Biochemist: How does a small protein satisfy the backbone hydrogen-bonding groups of an exposed strand while also suiting the greasy, polar and charged side chains around it? That is the problem at this site on an O-methyltransferase from Bacillales.

The target sequence, possibly a single domain, is: MILENVTLARQIDIVFREIKEELALLTSGTVFVQIRNNVVGKFGVRAFPLESKGNQLQKMEMGLSEQELQTFRHTAMESLKLKRWTHGEISFEFAMRQNKLCTSVAFESNYNMSSLMEELNPNKKKD

The starting minibinder is: SLEVPMAVRPGPGNNSRAATELVLADAREMLRNARKATGFSEDVKQQMIRSLEGDVAEYEARLAQ

Predicted structure:
């Protein structure tokens, strides 16, 4: 896979496709993506066992419906337009509450000295 | 219906003034773009704006000490 030629939004779309069946079994959790140089490195799902389908009564097959999954994915992709994402972790949280899909997005900015020194370079406008 | 609260946090172990300034800049950028956003419902948009305004105010207050 040649990720450096793929926009971050398309990379996030690939992430959601890879975890789609896992999300369909959950009523809450967090989809995380770690980003370095505009490329997704690690990604996955964090879920608490007590809220997963396997730890509750099955009616339970109350994970995200296909429509809820697409809505969650769309919201995640639209949130990427709120700033340039070069480094850090983005966490897309979801929960079914009162039969409604609730989501949140958290951004954890990571800065390192090498990146800061490049920003202090007199030629920083060469992007 | 979806609700999208937003949070901008410095990375672990970064409570310095410099890190707070960078996080504030991120929050301000996100706030400007949220006000212009067209891909969210009005309710979601206003919730994002309110959350980002809170973040900006918090970080401004930290820097005013």
């Amino acid at each position: 896979m040649i990720l450096e030629n793929v926009t971050l939004a398309r990379q996030i779309d690939i992430v959601f496709r890879e975890i789609k069946e896992e999300l369909a079994l959950l009523t809450s959790g967090t989809v995380f993506v770690q980003i370095r140089n505009n490329v997704v490195g690690k990604f996955g799902v964090r879920a608490f066992p007590l809220e997963s389908k396997g730890n509750q009564l099955q009616k339970m097959e109350m994970g995200l419906s296909e429509q809820e999954l697409q809505t969650f994915r769309h919201t995640a992709m639209e949130s990427l337009k709120l700033k340039r994402w070069t480094h850090g972790e983005i966490s897309f949280e979801f929960a079914m509450r009162q039969n409604k899909l609730c989501t949140s997005v958290a951004f954890e900015s990571n800065y390192n000295m090498s990146s800061l020194m490049e920003e202090l370079n007199p030629n920083k406008k060469k992007d | 219906s979806l609700e999208v609260p937003m949070a901008v946090r410095p990375g672990p172990g970064n409570n310095s003034r410099a890190a707070t300034e960078l996080v504030l800049a991120d929050a301000r950028e996100m706030l400007r773009n949220a006000r212009k956003a067209t891909g969210f419902s009005e309710d979601v948009k206003q919730q994002m704006i309110r959350s980002l305004e809170g973040d900006v105010a918090e970080y401004e207050a930290r820097l005013a000490q």

Structural biologist: All the structures and binding changes here are computed predictions, not measurements. The binder's first strand pairs with the target strand from T103 to S109. On the binder's first helix, D26 forms a salt bridge with target K83, and M30 nestles among target L82, K83, W85 and F107.

Biochemist: What does P12Q+E29Q do?

Structural biologist: It is expected to hurt badly. In the starting binder, loop residue P12 rests against target E108, and helix residue E29 against target K83. The variant has no reliable predicted placement, so contacts cannot say whether a looser loop or the lost charge matters. The starting design remains the current lead.

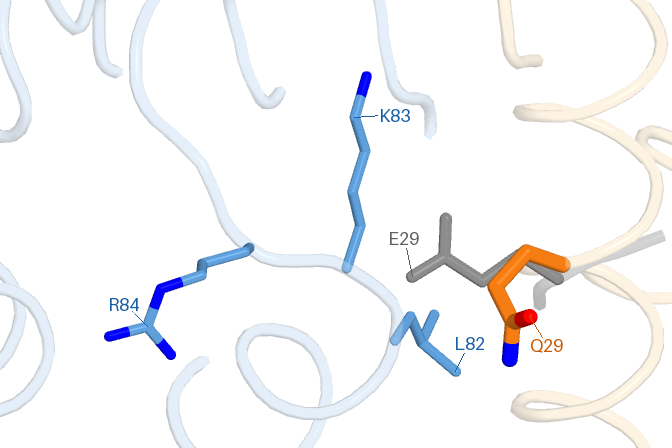
E29Q is shown near target L82, K83 and R84, with the old side chain gray, the new one orange and target residues blue. Each close-up shows one of several predicted models, with close polar atoms joined by dashes; a bond that most other predictions lack is treated as absent in the text.

Biochemist: And P5V+A7K, in the binder's strand?

Structural biologist: That comes out ahead in the prediction and becomes the current lead. The pairing shifts: position 5 moves from target V105 to L101 and T103, and position 7 from target V105 and F107 to T103 and V105. Valine favors strands and has the backbone NH that proline lacks, which may explain the gain, though neither mutation is isolated.

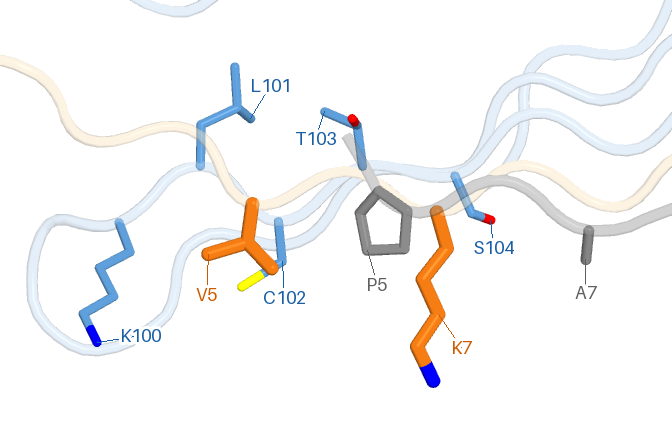
P5V+A7K is shown along target K100 to S104, with the old binder laid onto the new pose.

Biochemist: What about L22F, on the first helix?

Structural biologist: It is predicted to be neutral, so leucine stays. Binder L22 touches target Y111, L116 and E119, while phenylalanine touches Y111 and S115. The ring seems to trade one set of contacts for a comparable one.

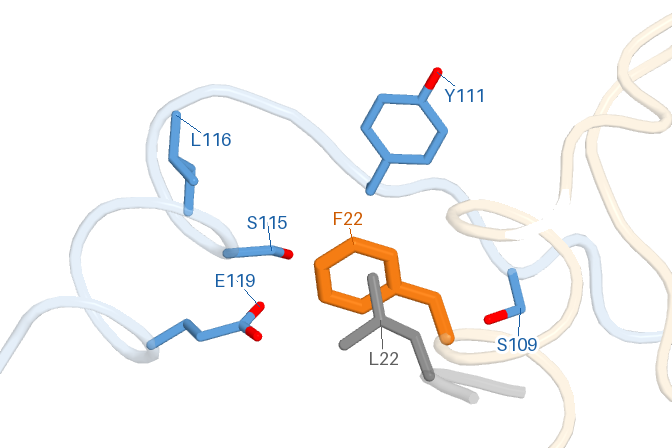
L22F is shown near target Y111, S115, L116 and E119.

Biochemist: How does L2I+V5P+A18L fare?

Structural biologist: It is predicted to bind more weakly and is dropped. Binder L2 contacts target E68, T71 and L101, but isoleucine keeps only T71. Binder position 18 swaps target L116 for L120. Proline again removes a backbone donor, and binder E3 loses its pairing with target L101. Poorer strand pairing is a plausible cause, but the effects are entangled.

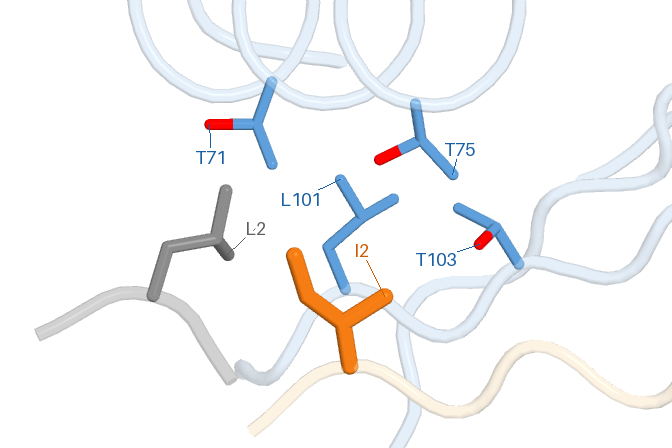
L2I is shown near target T71, T75, L101 and T103, with the old binder laid onto the new pose.

Biochemist: What happens with L2A alone?

Structural biologist: Little change is expected, and the current lead stands. Alanine only grazes target L101, while binder V4 gains contact with target T75. Leucine's bulk in this terminal loop appears dispensable.

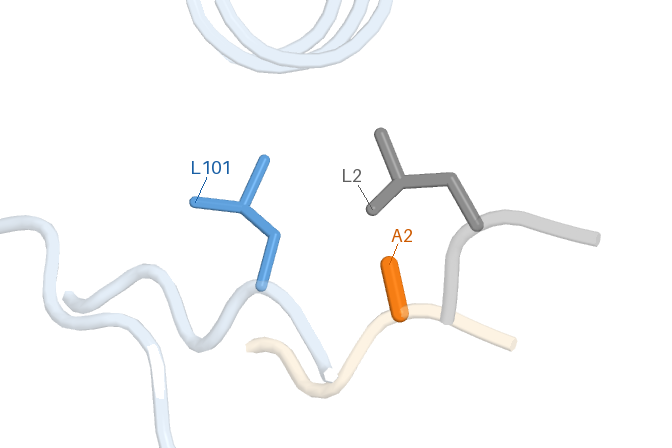
L2A is shown beside target L101, with the old binder laid onto the new pose.

Biochemist: And E3R+V4H+G39F?

Structural biologist: That variant comes out behind in the prediction. Binder H4 gains hydrogen bonds to target S79 and T103, but R3 forfeits the salt bridge to target K100. In a binder loop, F39 meets target E78 and K81, replacing glycine's backbone hydrogen bond to target H74. Putting arginine against lysine may be part of the cost.

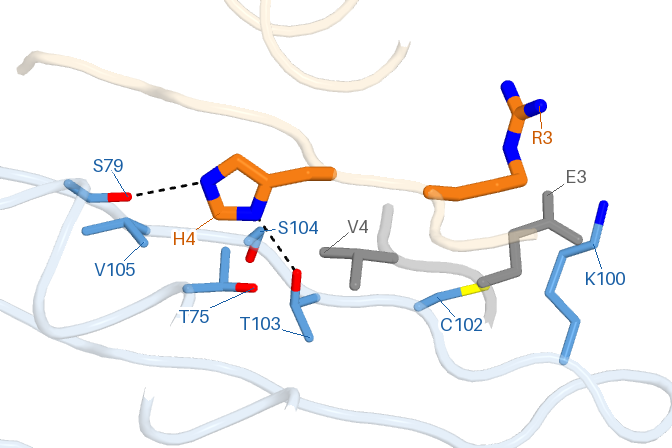
E3R+V4H is shown near target T75, S79, K100 and T103, with the old binder laid onto the new pose.

Biochemist: What does L2Q do?

Structural biologist: It is expected to help, and it joins the current lead. Glutamine keeps the contact with target L101 and adds hydrogen bonds to target T75 and T103. Its amide probably suits these threonine hydroxyls in a way that the side chains of leucine and alanine cannot.

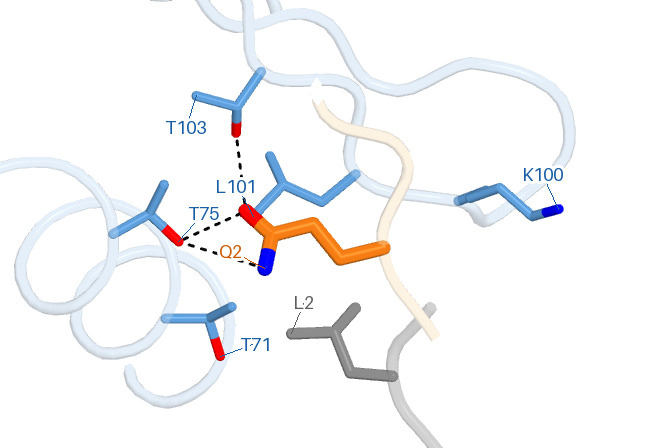
L2Q is shown near target T75, L101 and T103, with the old binder laid onto the new pose.

Biochemist: What about the charge reversal E21R?

Structural biologist: It is predicted to be neutral and is not kept. Neither side chain at this helix position holds a lasting contact with the target here.

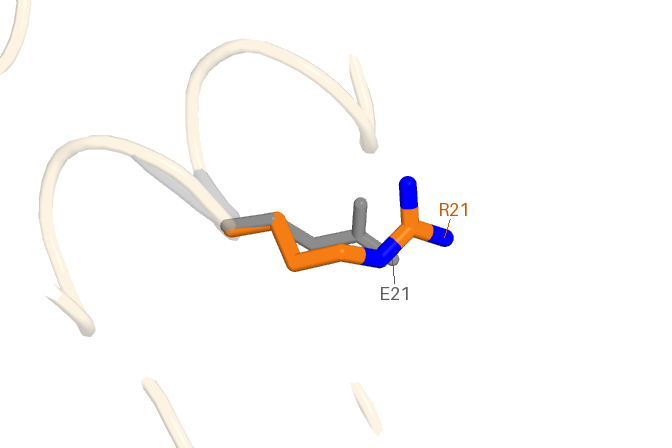
E21R is shown with the old binder laid onto the new pose and no target residue close enough to draw.

Biochemist: How about Q2D+K7A?

Structural biologist: The pair is predicted to be deleterious. Binder A7 matches lysine's contacts, which in the current lead are backbone bonds to target V105 and F107, as in the starting alignment, and packing against A106. The shorter, charged D2 loses the hydrogen bonds to target T75 and T103, making it the likelier cause.

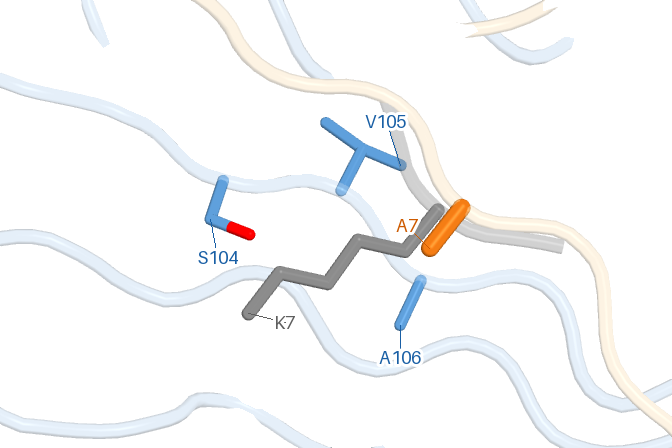
K7A is shown beside target S104, V105 and A106.

Biochemist: And R9K+A34D+M48F?

Structural biologist: It falls far behind in the prediction, with no trustworthy bound arrangement. In the current lead, R9 pairs through its backbone with target F107 and S109, while A34 and the second helix's M48 lie by target L82. A carboxylate or a rigid ring might fit poorly near that leucine, but this is conjecture.

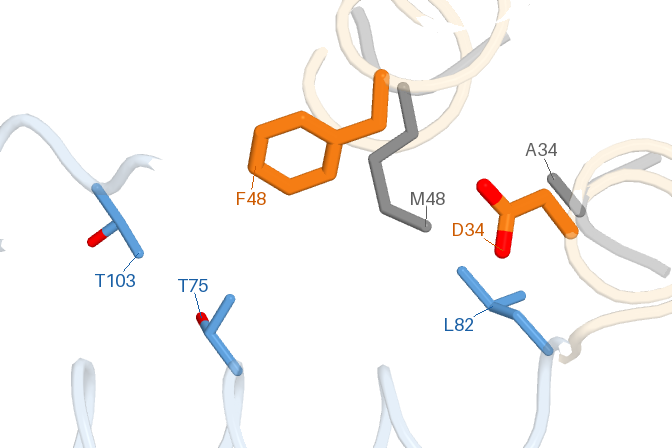
A34D+M48F is shown near target T75, L82 and T103, with the variant laid onto the earlier design's pose.

Biochemist: What comes of G11A+N33G?

Structural biologist: It comes out level in the prediction and is set aside. Binder position 11 loses its backbone bond to target S109, and position 33 loses its hydrogen bond and most of its contact with target L82. Those interactions apparently contribute little.

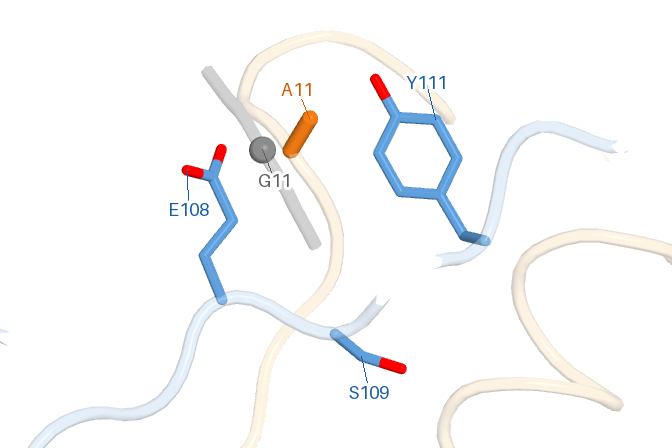
G11A is shown near target E108, S109 and Y111.

Biochemist: What about E29K+M30F+F40K?

Structural biologist: That variant is predicted to bind far more weakly. Binder F30 still occupies methionine's patch, but K29 loses glutamate's hydrogen bond to the backbone of target R84 and brings positive charge near target K83. Binder K40 abandons the ring's contacts with target T75 and E78, and neighboring G39 lets go of target H74. Release of that loop could be costly, though no mutation is isolated.

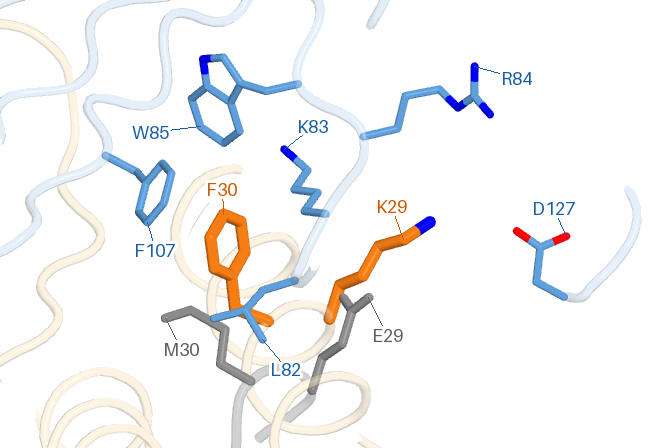
E29K+M30F is shown among target L82, K83, R84, W85 and F107.

Biochemist: And M6S+E29F?

Structural biologist: It is predicted to be strongly deleterious, and the binder cannot be placed with confidence. In the current lead, M6 covers target V105 and F107, a hydrophobic surface that small, polar serine would probably cover poorly. Phenylalanine also cannot reproduce binder E29's side-chain hydrogen bonding. Either could contribute.

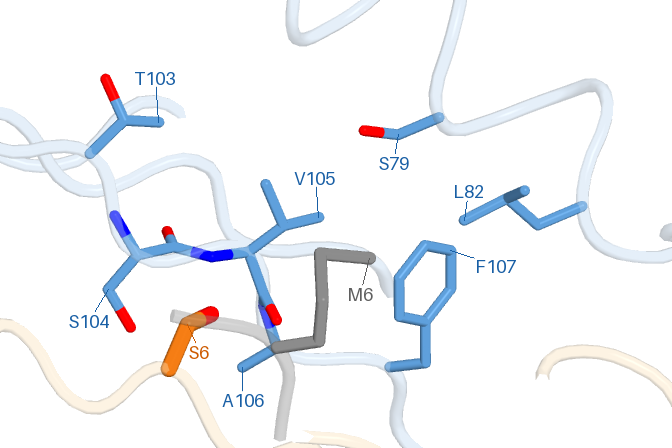
M6S is shown near target L82, V105 and F107, with the variant laid onto the earlier design's pose.

Biochemist: What does P12N do by itself?

Structural biologist: It is expected to make little difference, so proline stays. Asparagine gives up the contact with target E108, suggesting that this loop needs neither that contact nor proline's rigidity.

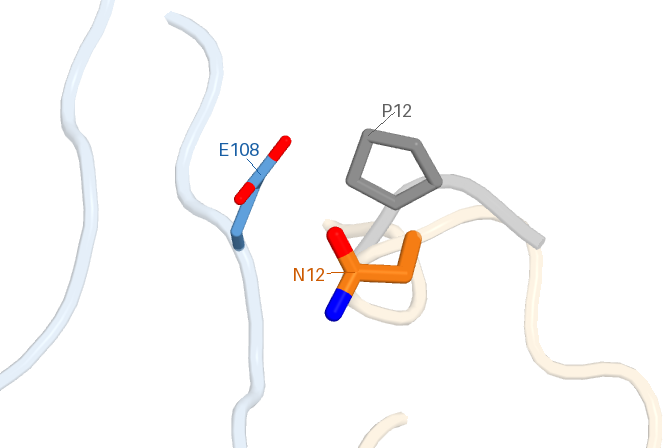
P12N is shown beside target E108.

Biochemist: How does E29R+A34V fare?

Structural biologist: It is predicted to be neutral and is not carried forward. Binder R29 leaves target K83 and R84 for a salt bridge with target E119. Binder V34 and M6 settle against target L82 as M48 loses it. These trades may balance, so the earlier large setbacks cannot simply be blamed on losing E29.

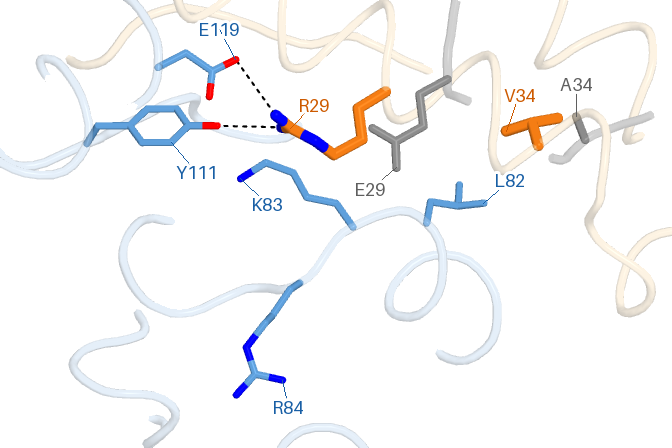
E29R+A34V is shown near target L82, K83, R84 and E119.

Biochemist: And Q2I?

Structural biologist: It is expected to hurt, so glutamine stays. Isoleucine lies against target T71 and L101, but its side chain cannot hydrogen-bond to target T75 and T103. That supports the amide as the source of glutamine's advantage.

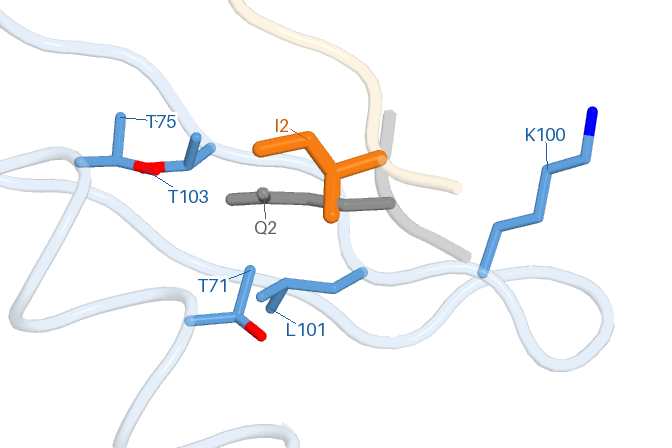
Q2I is shown near target T71, T75, L101 and T103.

Biochemist: What about G11A+E21R+L22K?

Structural biologist: This variant is predicted to bind more tightly and becomes the current lead. Binder A11 keeps the backbone bond to target S109 this time and touches E108. Binder position 21, previously free, now forms a salt bridge with target E119. Binder K22 retains leucine's contact with target Y111, despite the like charge of target K83 nearby. Since E21R alone is predicted to be neutral, the gain may depend on the combination.

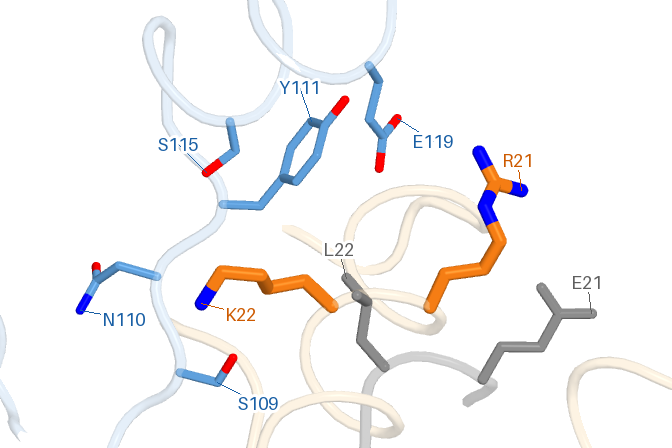
E21R+L22K is shown near target Y111, S115 and E119.

Biochemist: Which design is best overall?

Structural biologist: That one, which carries L2Q+P5V+A7K+G11A+E21R+L22K. It comes out far ahead of the start in the prediction, with a confidently modelled interface.

Its sequence is: SQEVVMKVRPAPGNNSRAATRKVLADAREMLRNARKATGFSEDVKQQMIRSLEGDVAEYEARLAQ

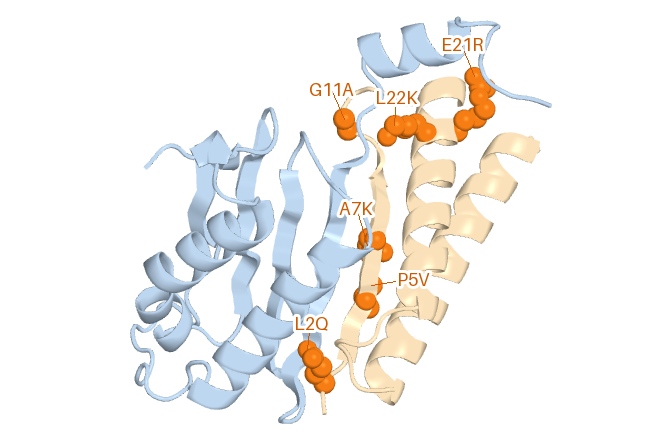
The final complex is shown with the target pale blue, the binder pale orange and side chains that differ from the start as orange spheres.

Biochemist: So what does this target want from a binder?

Structural biologist: The predictions favor a strand whose positions 3, 5, 7 and 9 pair with the target backbone from L101 to S109, with V5 and K7 preferred together over proline and alanine. The clearest single preference is glutamine at binder position 2, reaching target T75 and T103.

The favored design also keeps hydrophobic side chains at binder positions 6, 30 and 48 over the patch formed by target L82, W85, V105 and F107, and an aromatic ring at 40 against target T75 and E78. Binder E3, D26 and R21 complement the charges of target K100, K83 and E119, respectively. Support for these comes from contacts and combined mutations, so it is less direct. Binder positions 12 and 22 look tolerant.

The predictions argue against trading binder Q2 for a hydrocarbon side chain. More tentatively, they disfavor proline at 5, positive charge at 3, and polar or charged replacements at 6, 34 and 40.